Designing a nanobody against an XRE-family transcriptional regulator

The target is a Hyphomicrobiales transcriptional regulator with an XRE-family helix-turn-helix domain, possibly shown only in part: MSDTKKAPNDVDRHVGTRIRMRRTMLGMSQEKLGEALGITFQQVQKYEKGTNRVSASRLQQISTTLGVTIDYFYAGAEAATAGAGGFAEGAAAPYEADILTGESLKLLRSFNKIRDARVRRKLAELAAAIAGSSDE

The starting nanobody, numbered sequentially along its chain: EVQLVESGGGLVQAGGSLRLSCAASGFTVSRANTTWYRQAPGKEREWVAAITRGGSTDYADSVKGRFTISRDNSKNTVYLQMNSLKPEDTAVYYCNVLLFPSLFSIESYWGQGTQVTVSS

Modelled complex:
Amino acid sequence: MSDTKKAPNDVDRHVGTRIRMRRTMLGMSQEKLGEALGITFQQVQKYEKGTNRVSASRLQQISTTLGVTIDYFYAGAEAATAGAGGFAEGAAAPYEADILTGESLKLLRSFNKIRDARVRRKLAELAAAIAGSSDE
Amino acid sequence: EVQLVESGGGLVQAGGSLRLSCAASGFTVSRANTTWYRQAPGKEREWVAAITRGGSTDYADSVKGRFTISRDNSKNTVYLQMNSLKPEDTAVYYCNVLLFPSLFSIESYWGQGTQVTVSS
Repeated sequence: MSDTKKAPNDVDRHVGTRIRMRRTMLGMSQEKLGEALGITFQQVQKYEKGTNRVSASRLQQISTTLGVTIDYFYAGAEAATAGAGGFAEGAAAPYEADILTGESLKLLRSFNKIRDARVRRKLAELAAAIAGSSDE
Repeated sequence: EVQLVESGGGLVQAGGSLRLSCAASGFTVSRANTTWYRQAPGKEREWVAAITRGGSTDYADSVKGRFTISRDNSKNTVYLQMNSLKPEDTAVYYCNVLLFPSLFSIESYWGQGTQVTVSS
């Protein structure tokens, strides 16, 4: 039992970011995630900010609720901490392939290369319009 | 049509065993995350045990070592084996299935519940 090794750190903040990413991808509110876990949305917020460490048991419940593996939450942590370590191939965390595949991954990669935020917004608006348009 | 039918509840003496079943139709249980919850009168619903589509299992601390979740893909059924039952295990037990039809969607389905009563 080693509580000092469990103090929040860069890995805990990364895990929190991954939880938020997957939850928002599913369109799930912090309140809904809290309900599924039996905790308050304020506790969900603290997990997502990395100010509370997520226990291994809790992280497994979160992974089940969000439909990902535990590894999803650690994807990219080694790249973020090992920056000088020859980051050539792993720009996308390996575990994101379980969620984003094929054409959607290609689209997301290209979208993220657009530096002008106004252009990104207009492109997102165009995609939504096309997806929601009715034929005449 | 997705349907979940729980069975296997009943009245049992403390220290006894029950096996709950969650029989599924309309989807394959191996492609779903299945969680057992329980709810005692006047209490909030409690997370009990889960099995993922990858086969990983997890348990609440209050049942660890006594309960075992398993899946039989040939019968399209998830089981909760409950051993060393205690009066505090008395509750209605529900199975919940989570499906992820796309990267951006989640569907949640519940069974009707099955009553478990443990007498002292």

All structures here are computed, so read every effect on binding as a prediction rather than a measurement.

1. Problem: With the starting nanobody as the reference, does predicted binding go up, go down or stay flat after D58Y+F100G? Solution: Down, sharply. In the reference, D58 in the binder's CDR2 rests against target Q60, and F100 in CDR3 lies on target L26, L66 and G67. The variant has no reliable pose. Glycine removes a ring that covers hydrophobic surface and also loosens the loop, a plausible cause, though the bulky tyrosine may contribute.

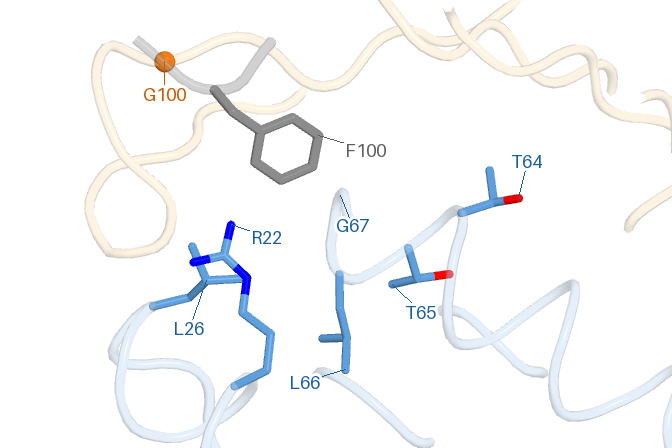
F100G on the reference pose near target L26, L66 and G67, with the old side chain gray, the new one orange and target residues blue. Here and below, any dashes link polar atoms that lie close in one sampled model; the text counts only contacts that most of the models share.

2. Problem: Is the modelled effect of L103D+I106T on affinity positive, negative or null? Solution: Strongly negative. Both positions are in CDR3. L103 touches target M25 and I99 while its backbone hydrogen-bonds to target R22, and I106 touches target L26 and M28. The variant cannot be placed with confidence. Putting a charge and a hydroxyl against these greasy side chains probably costs both packing and favorable contact with water.

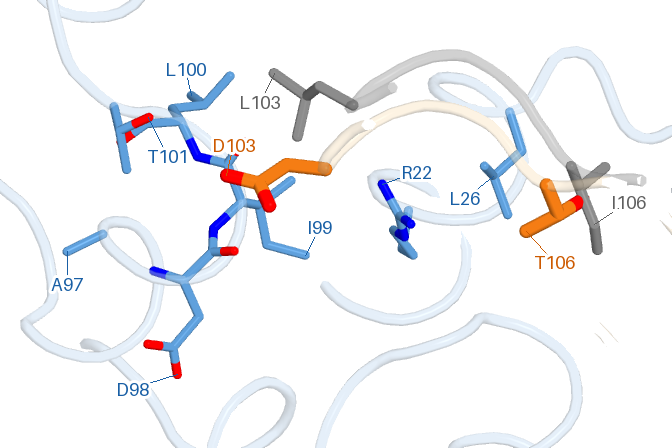
L103D+I106T laid onto the reference pose, near target R22, L26, I99 and L100.

3. Problem: Should we expect L98K+L103I to boost binding? Solution: Yes, a large boost is predicted, and this variant becomes the reference. In CDR3, K98 packs against target T65 as leucine did, which lysine's long hydrocarbon stem allows. I103 keeps the backbone bond to target R22 and the contact with I99, while trading target M25 for L100. These modest changes do not explain so large a gain, and neither mutation is tested alone.

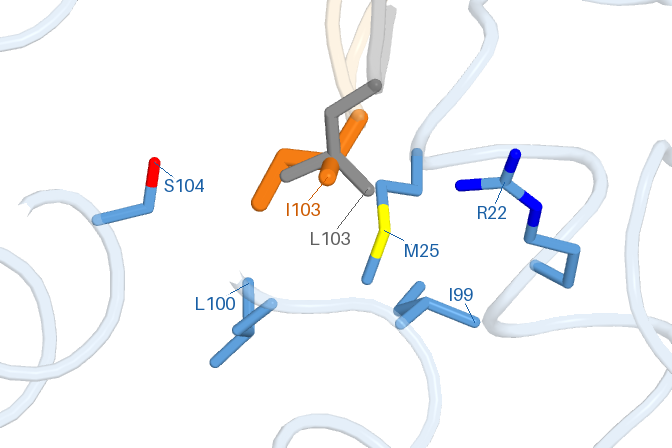
L103I among target R22, M25, I99 and L100.

4. Problem: Would swapping the reference for A50L+F100R improve predicted binding? Solution: No, it is a major setback. A50 in CDR2 only grazes target T64, so leucine may find too little room there. Arginine at 100 brings a charge to the nonpolar patch around target L26 and L66. With no trustworthy pose for the variant, either explanation remains possible.

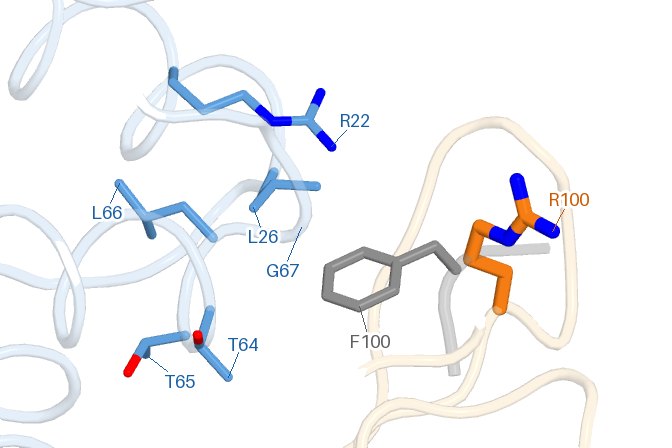
F100R laid onto the reference pose, beside target L26, L66 and G67.

5. Problem: After D58N+S105T, is computed binding up, down or flat? Solution: Up, and this variant is the new reference. N58 still rests on target Q60 and adds a hydrogen bond to target T64. Unlike aspartate, asparagine can donate such a bond and carries no charge to bury, which may explain the gain. In CDR3, T105 brushes target L26 just as serine did, and I103 picks up target M25. The contacts point toward D58N without isolating it.

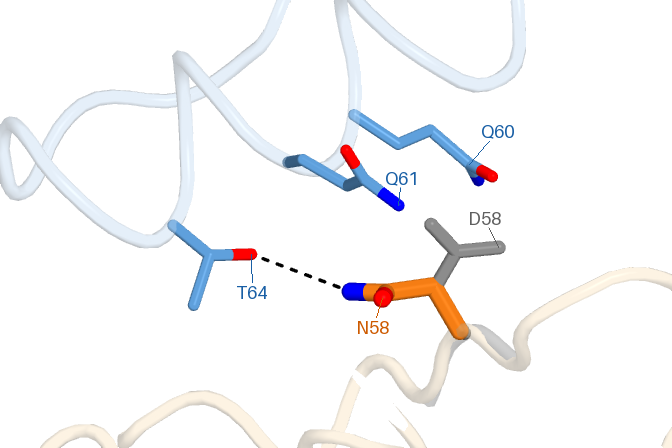
D58N beside target Q60, Q61 and T64, with the old binder laid onto the new pose.

6. Problem: Does R53S+F100S have a positive, negative or null effect on predicted affinity? Solution: Negative, by a wide margin. R53 in CDR2 hydrogen-bonds to the backbone of target G67, a loop residue that the binder's F100 also touches. Serine is probably too short to replace either side chain, so this spot may lose support from both sides. No dependable pose emerges.

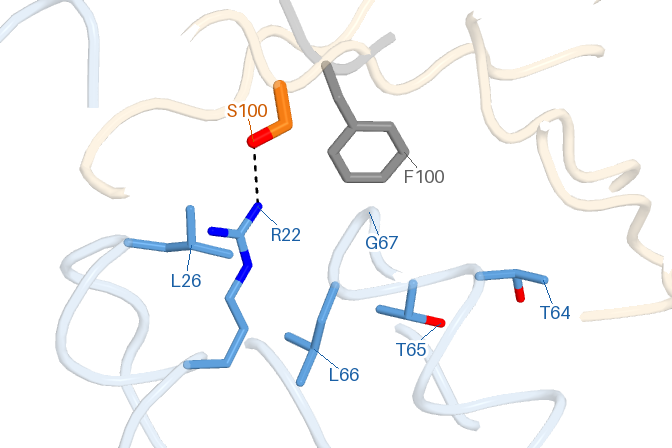
F100S with target L26, L66 and G67.

7. Problem: Is F100N+I106E likely to strengthen binding? Solution: No, expect a steep decline. In the reference, the binder's F100 and I106 both lie against target L26. An amide and a carboxylate are poor partners for leucine, which offers them no side-chain hydrogen bonds. That mismatch may be why the variant has no credible placement.

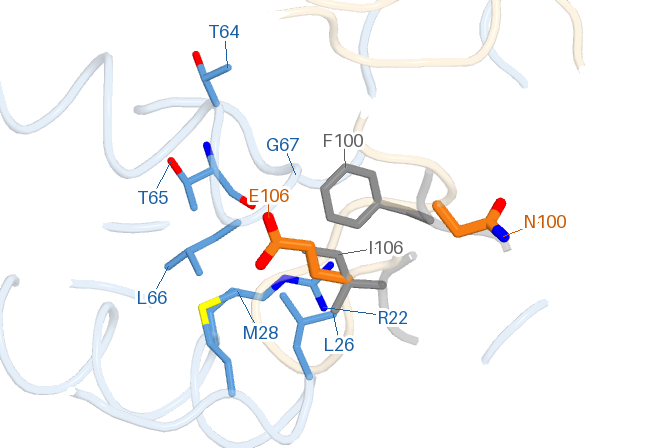
F100N+I106E laid onto the reference pose, near target L26, M28, L66 and G67.

8. Problem: Would G54I+F100T be a predicted improvement on the reference? Solution: No, a severe setback. G54 in CDR2 makes no lasting contact with the target, but glycine can allow a turn that branched isoleucine would strain. Threonine at 100 offers little of the ring's surface for target L26, L66 and G67. The pose is too uncertain to separate these effects.

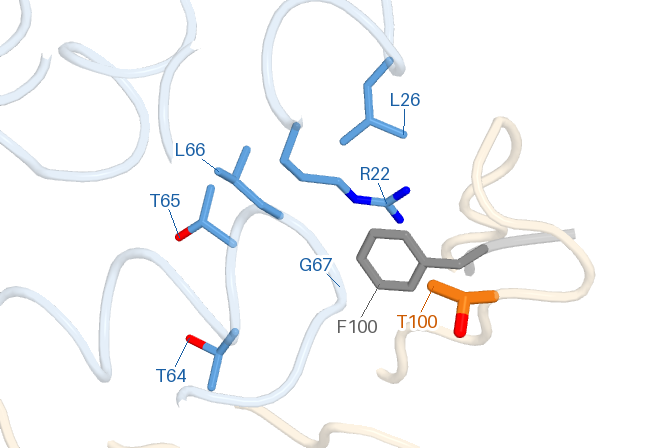
F100T with target L26, L66 and G67.

9. Problem: Up, down or flat: what is the prediction for binding after T52D+I103L? Solution: About flat, so the reference stays. In CDR2, D52 gives up threonine's contact with target T64. L103 keeps the backbone bond to target R22 but loses the packing on M25, I99 and L100. Meanwhile the binder's T57 gains a backbone hydrogen bond to target Q60, and its F104 reaches target L108. These new contacts may offset the losses.

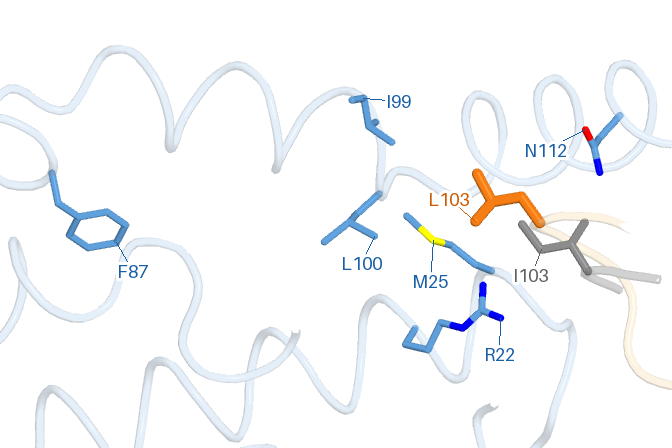
I103L near target R22, M25, I99 and L100.

10. Problem: Is the computed effect of T52H+T57L positive, negative or null? Solution: Strongly negative. H52 still touches target T64 and adds a hydrogen bond to the backbone of target V68, while L57, also in CDR2, only skims target Q60 as before. The binder's N58 now bonds to the backbone of target S57 instead of to T64. Framework W47 also loses target T64, and I103 loses target I99. The larger side chains seem to disturb the fit around T64 more than the new bonds can repay.

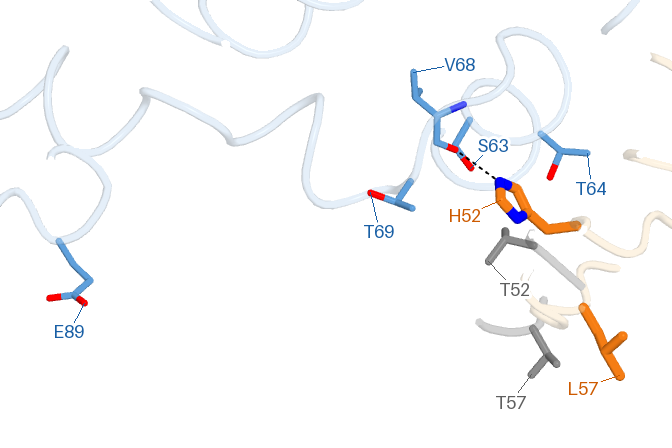
T52H+T57L near target S63, T64 and V68.

11. Problem: Should we expect a boost in binding from T28S+I103L? Solution: No, expect little change. Position 28 in the binder's CDR1 has no steady contact with either side chain. L103 retains the backbone bond to target R22 and the contact with L100, exchanging target M25 and I99 for F87. Leucine and isoleucine appear roughly interchangeable here.

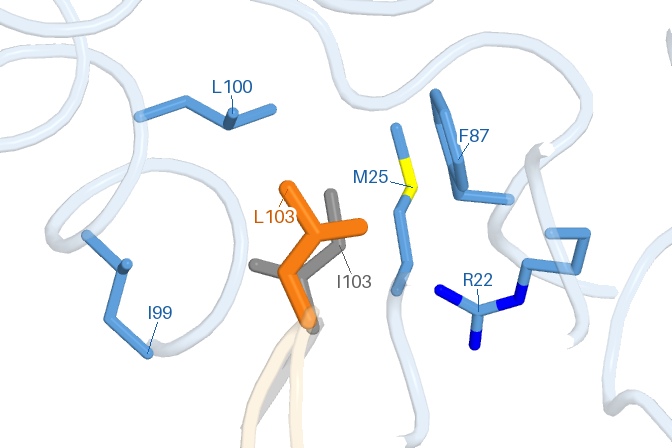
I103L among target R22, M25, F87, I99 and L100.

12. Problem: Would replacing the reference with R31F+T52F improve modelled binding? Solution: No, it is a large step back. R31 in CDR1 has no persistent contact with the target, whereas T52 sits against target T64. The variant yields no reliable pose. As with histidine, a ring at 52 may crowd that surface, though R31F could share the blame.

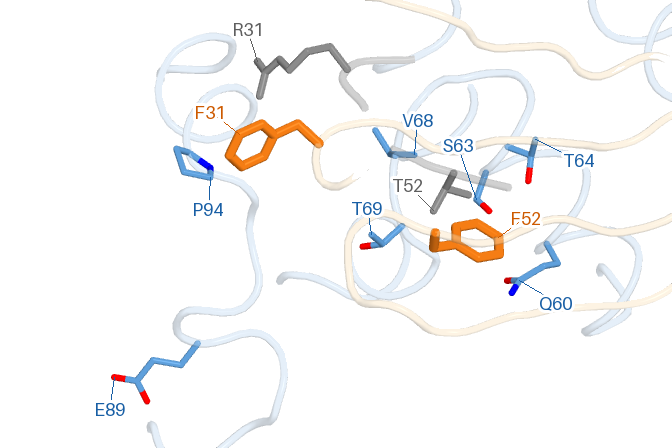
R31F+T52F with target Q60, S63, T64 and V68.

13. Problem: Does predicted binding rise, fall or hold after G54L+F100I? Solution: It falls steeply. L54, like glycine, makes no steady contact. I100 touches target G67 but no longer L26 or L66, and the pose shifts. The binder's I106 meets target L66 and R53 leans on target E96, but R53 loses its bond to target G67, and W47 and N58 lose their hold on target T64. Hydrophobicity alone may not suffice at 100, although losing G54 could also matter.

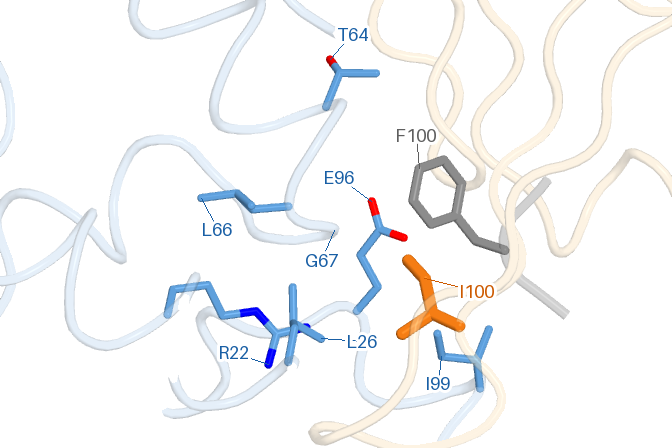
F100I near target L26, L66, G67 and E96.

14. Problem: Is the predicted effect of N58H+F104Y on affinity positive, negative or null? Solution: Heavily negative. Y104 in CDR3 lies on target M25 as phenylalanine did. H58 touches target Q60 and T64 but lacks asparagine's hydrogen bond. The binder's N33, W47 and T52 all stop packing on target T64, while A50 starts. This rearrangement makes histidine the likelier cause, without clearing the tyrosine.

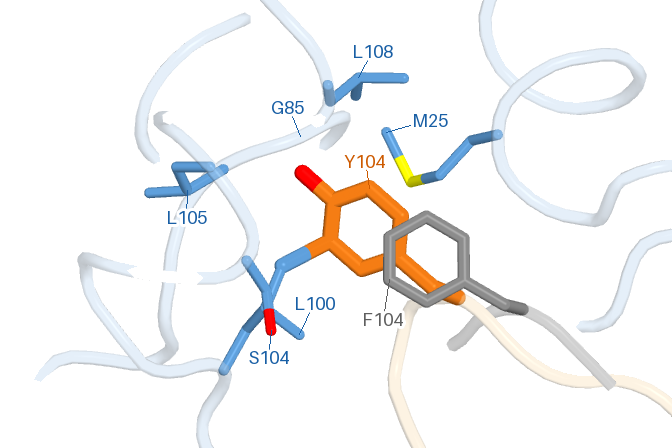
F104Y near target M25, L100 and L108.

15. Problem: Can we expect R31L+R53Y to enhance binding? Solution: No, a large decline is predicted. Position 31 stays clear of the target. Y53 loses arginine's hydrogen bond to the backbone of target G67 and finds no steady replacement, and the binder's I103 slips off target M25. A long, flexible, positively charged side chain may suit 53 better than a rigid ring.

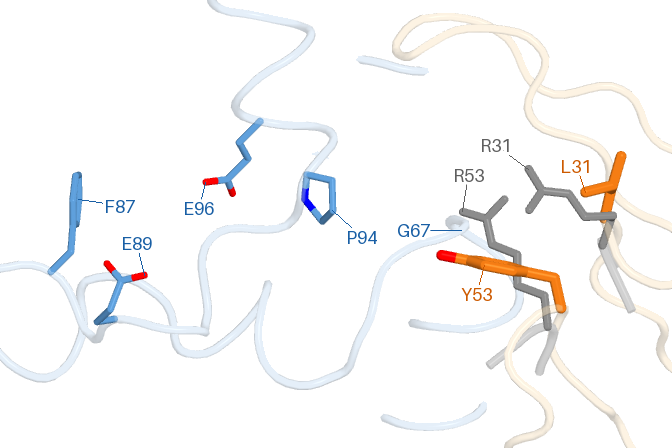
R31L+R53Y near target G67, E89 and E96.

16. Problem: Would moving from the reference to R31M+I103Q improve predicted binding? Solution: No, it is a lateral change. M31 remains out of contact, like arginine. Q103 keeps the backbone bond to target R22 and touches I99, but lets go of target M25 and L100. A backbone bond needs no particular side chain, which may be why a neutral polar residue is tolerated.

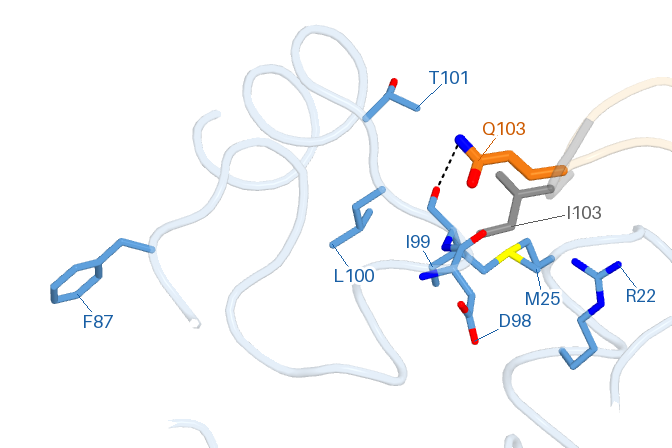
I103Q among target R22, M25, I99 and L100.

17. Problem: After R53S+F100I, is modelled binding up, down or flat? Solution: Far down. The mutations remove the arginine that bonds to target G67 and the ring that spans target L26, L66 and G67, and no convincing pose is found. Isoleucine at 100 fares badly even with G54 intact, but R53S keeps this from being a clean test.

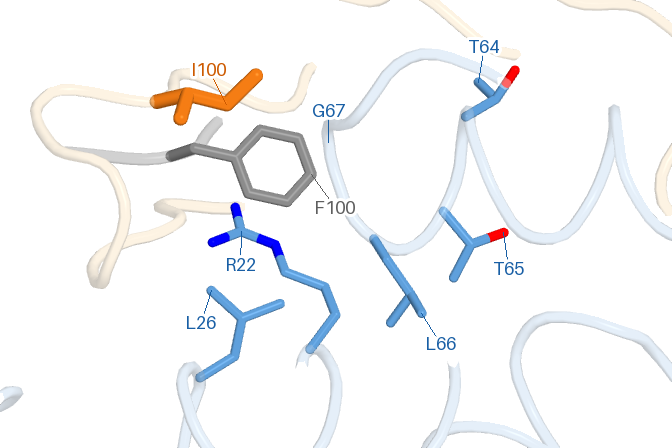
F100I with target L26, L66 and G67.

18. Problem: Is the expected effect of R53K+G54S on affinity positive, negative or null? Solution: Essentially null, so the reference stays. K53 replaces the bond to target G67 with a salt bridge to target D98, and S54 lightly touches target E96. Keeping the positive charge seems to let position 53 find another partner, and a small residue at 54 is accommodated.

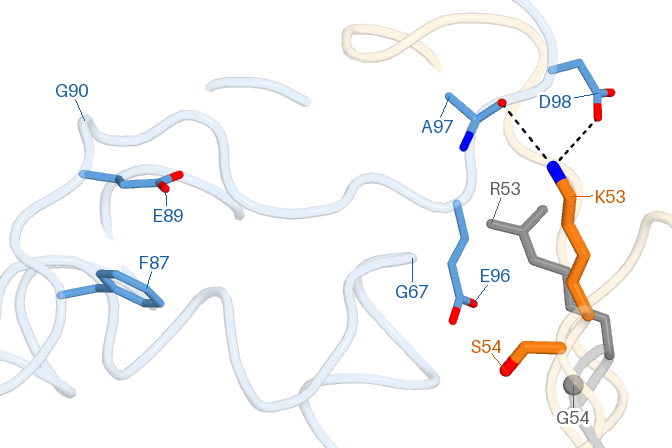
R53K+G54S near target G67, E96 and D98.

The best design overall is variant 5, which carries D58N+L98K+L103I+S105T. It has a confidently modelled interface and is predicted to bind far better than the start.

Final sequence: EVQLVESGGGLVQAGGSLRLSCAASGFTVSRANTTWYRQAPGKEREWVAAITRGGSTNYADSVKGRFTISRDNSKNTVYLQMNSLKPEDTAVYYCNVKLFPSIFTIESYWGQGTQVTVSS

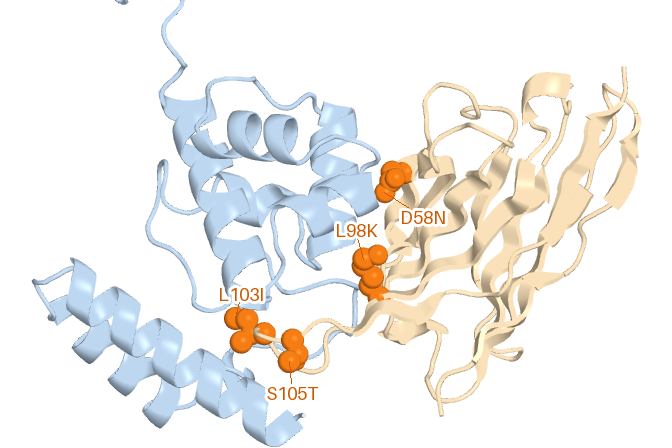
The final complex, with the target pale blue, the binder pale orange and side chains that differ from the start as orange spheres.

The predictions favor a binder whose CDR3 covers the target's hydrophobic surface: F100 on target L26, L66 and G67, F104 on target M25, and I106 on target L26. Every variant that replaces F100 or makes 106 polar does much worse, though always alongside another mutation. Position 103 bonds to target R22 through its backbone and accepts isoleucine, leucine or glutamine, while the aspartate variant fares poorly. That tolerance hints that K98, against target T65, matters more than I103 to their joint gain.

Around target Q60, Q61 and T64, the predictions favor a close fit from the binder's N33, W47, T52 and N58, with a neutral hydrogen-bond donor at 58. Framework Y37 adds a bond to the backbone of target A36. Position 53 appears to want arginine or lysine, and 54 a small residue. The changes to avoid are replacing the ring at 100, putting charge against target L26, and adding bulk at binder positions 50, 52, 54 or 58.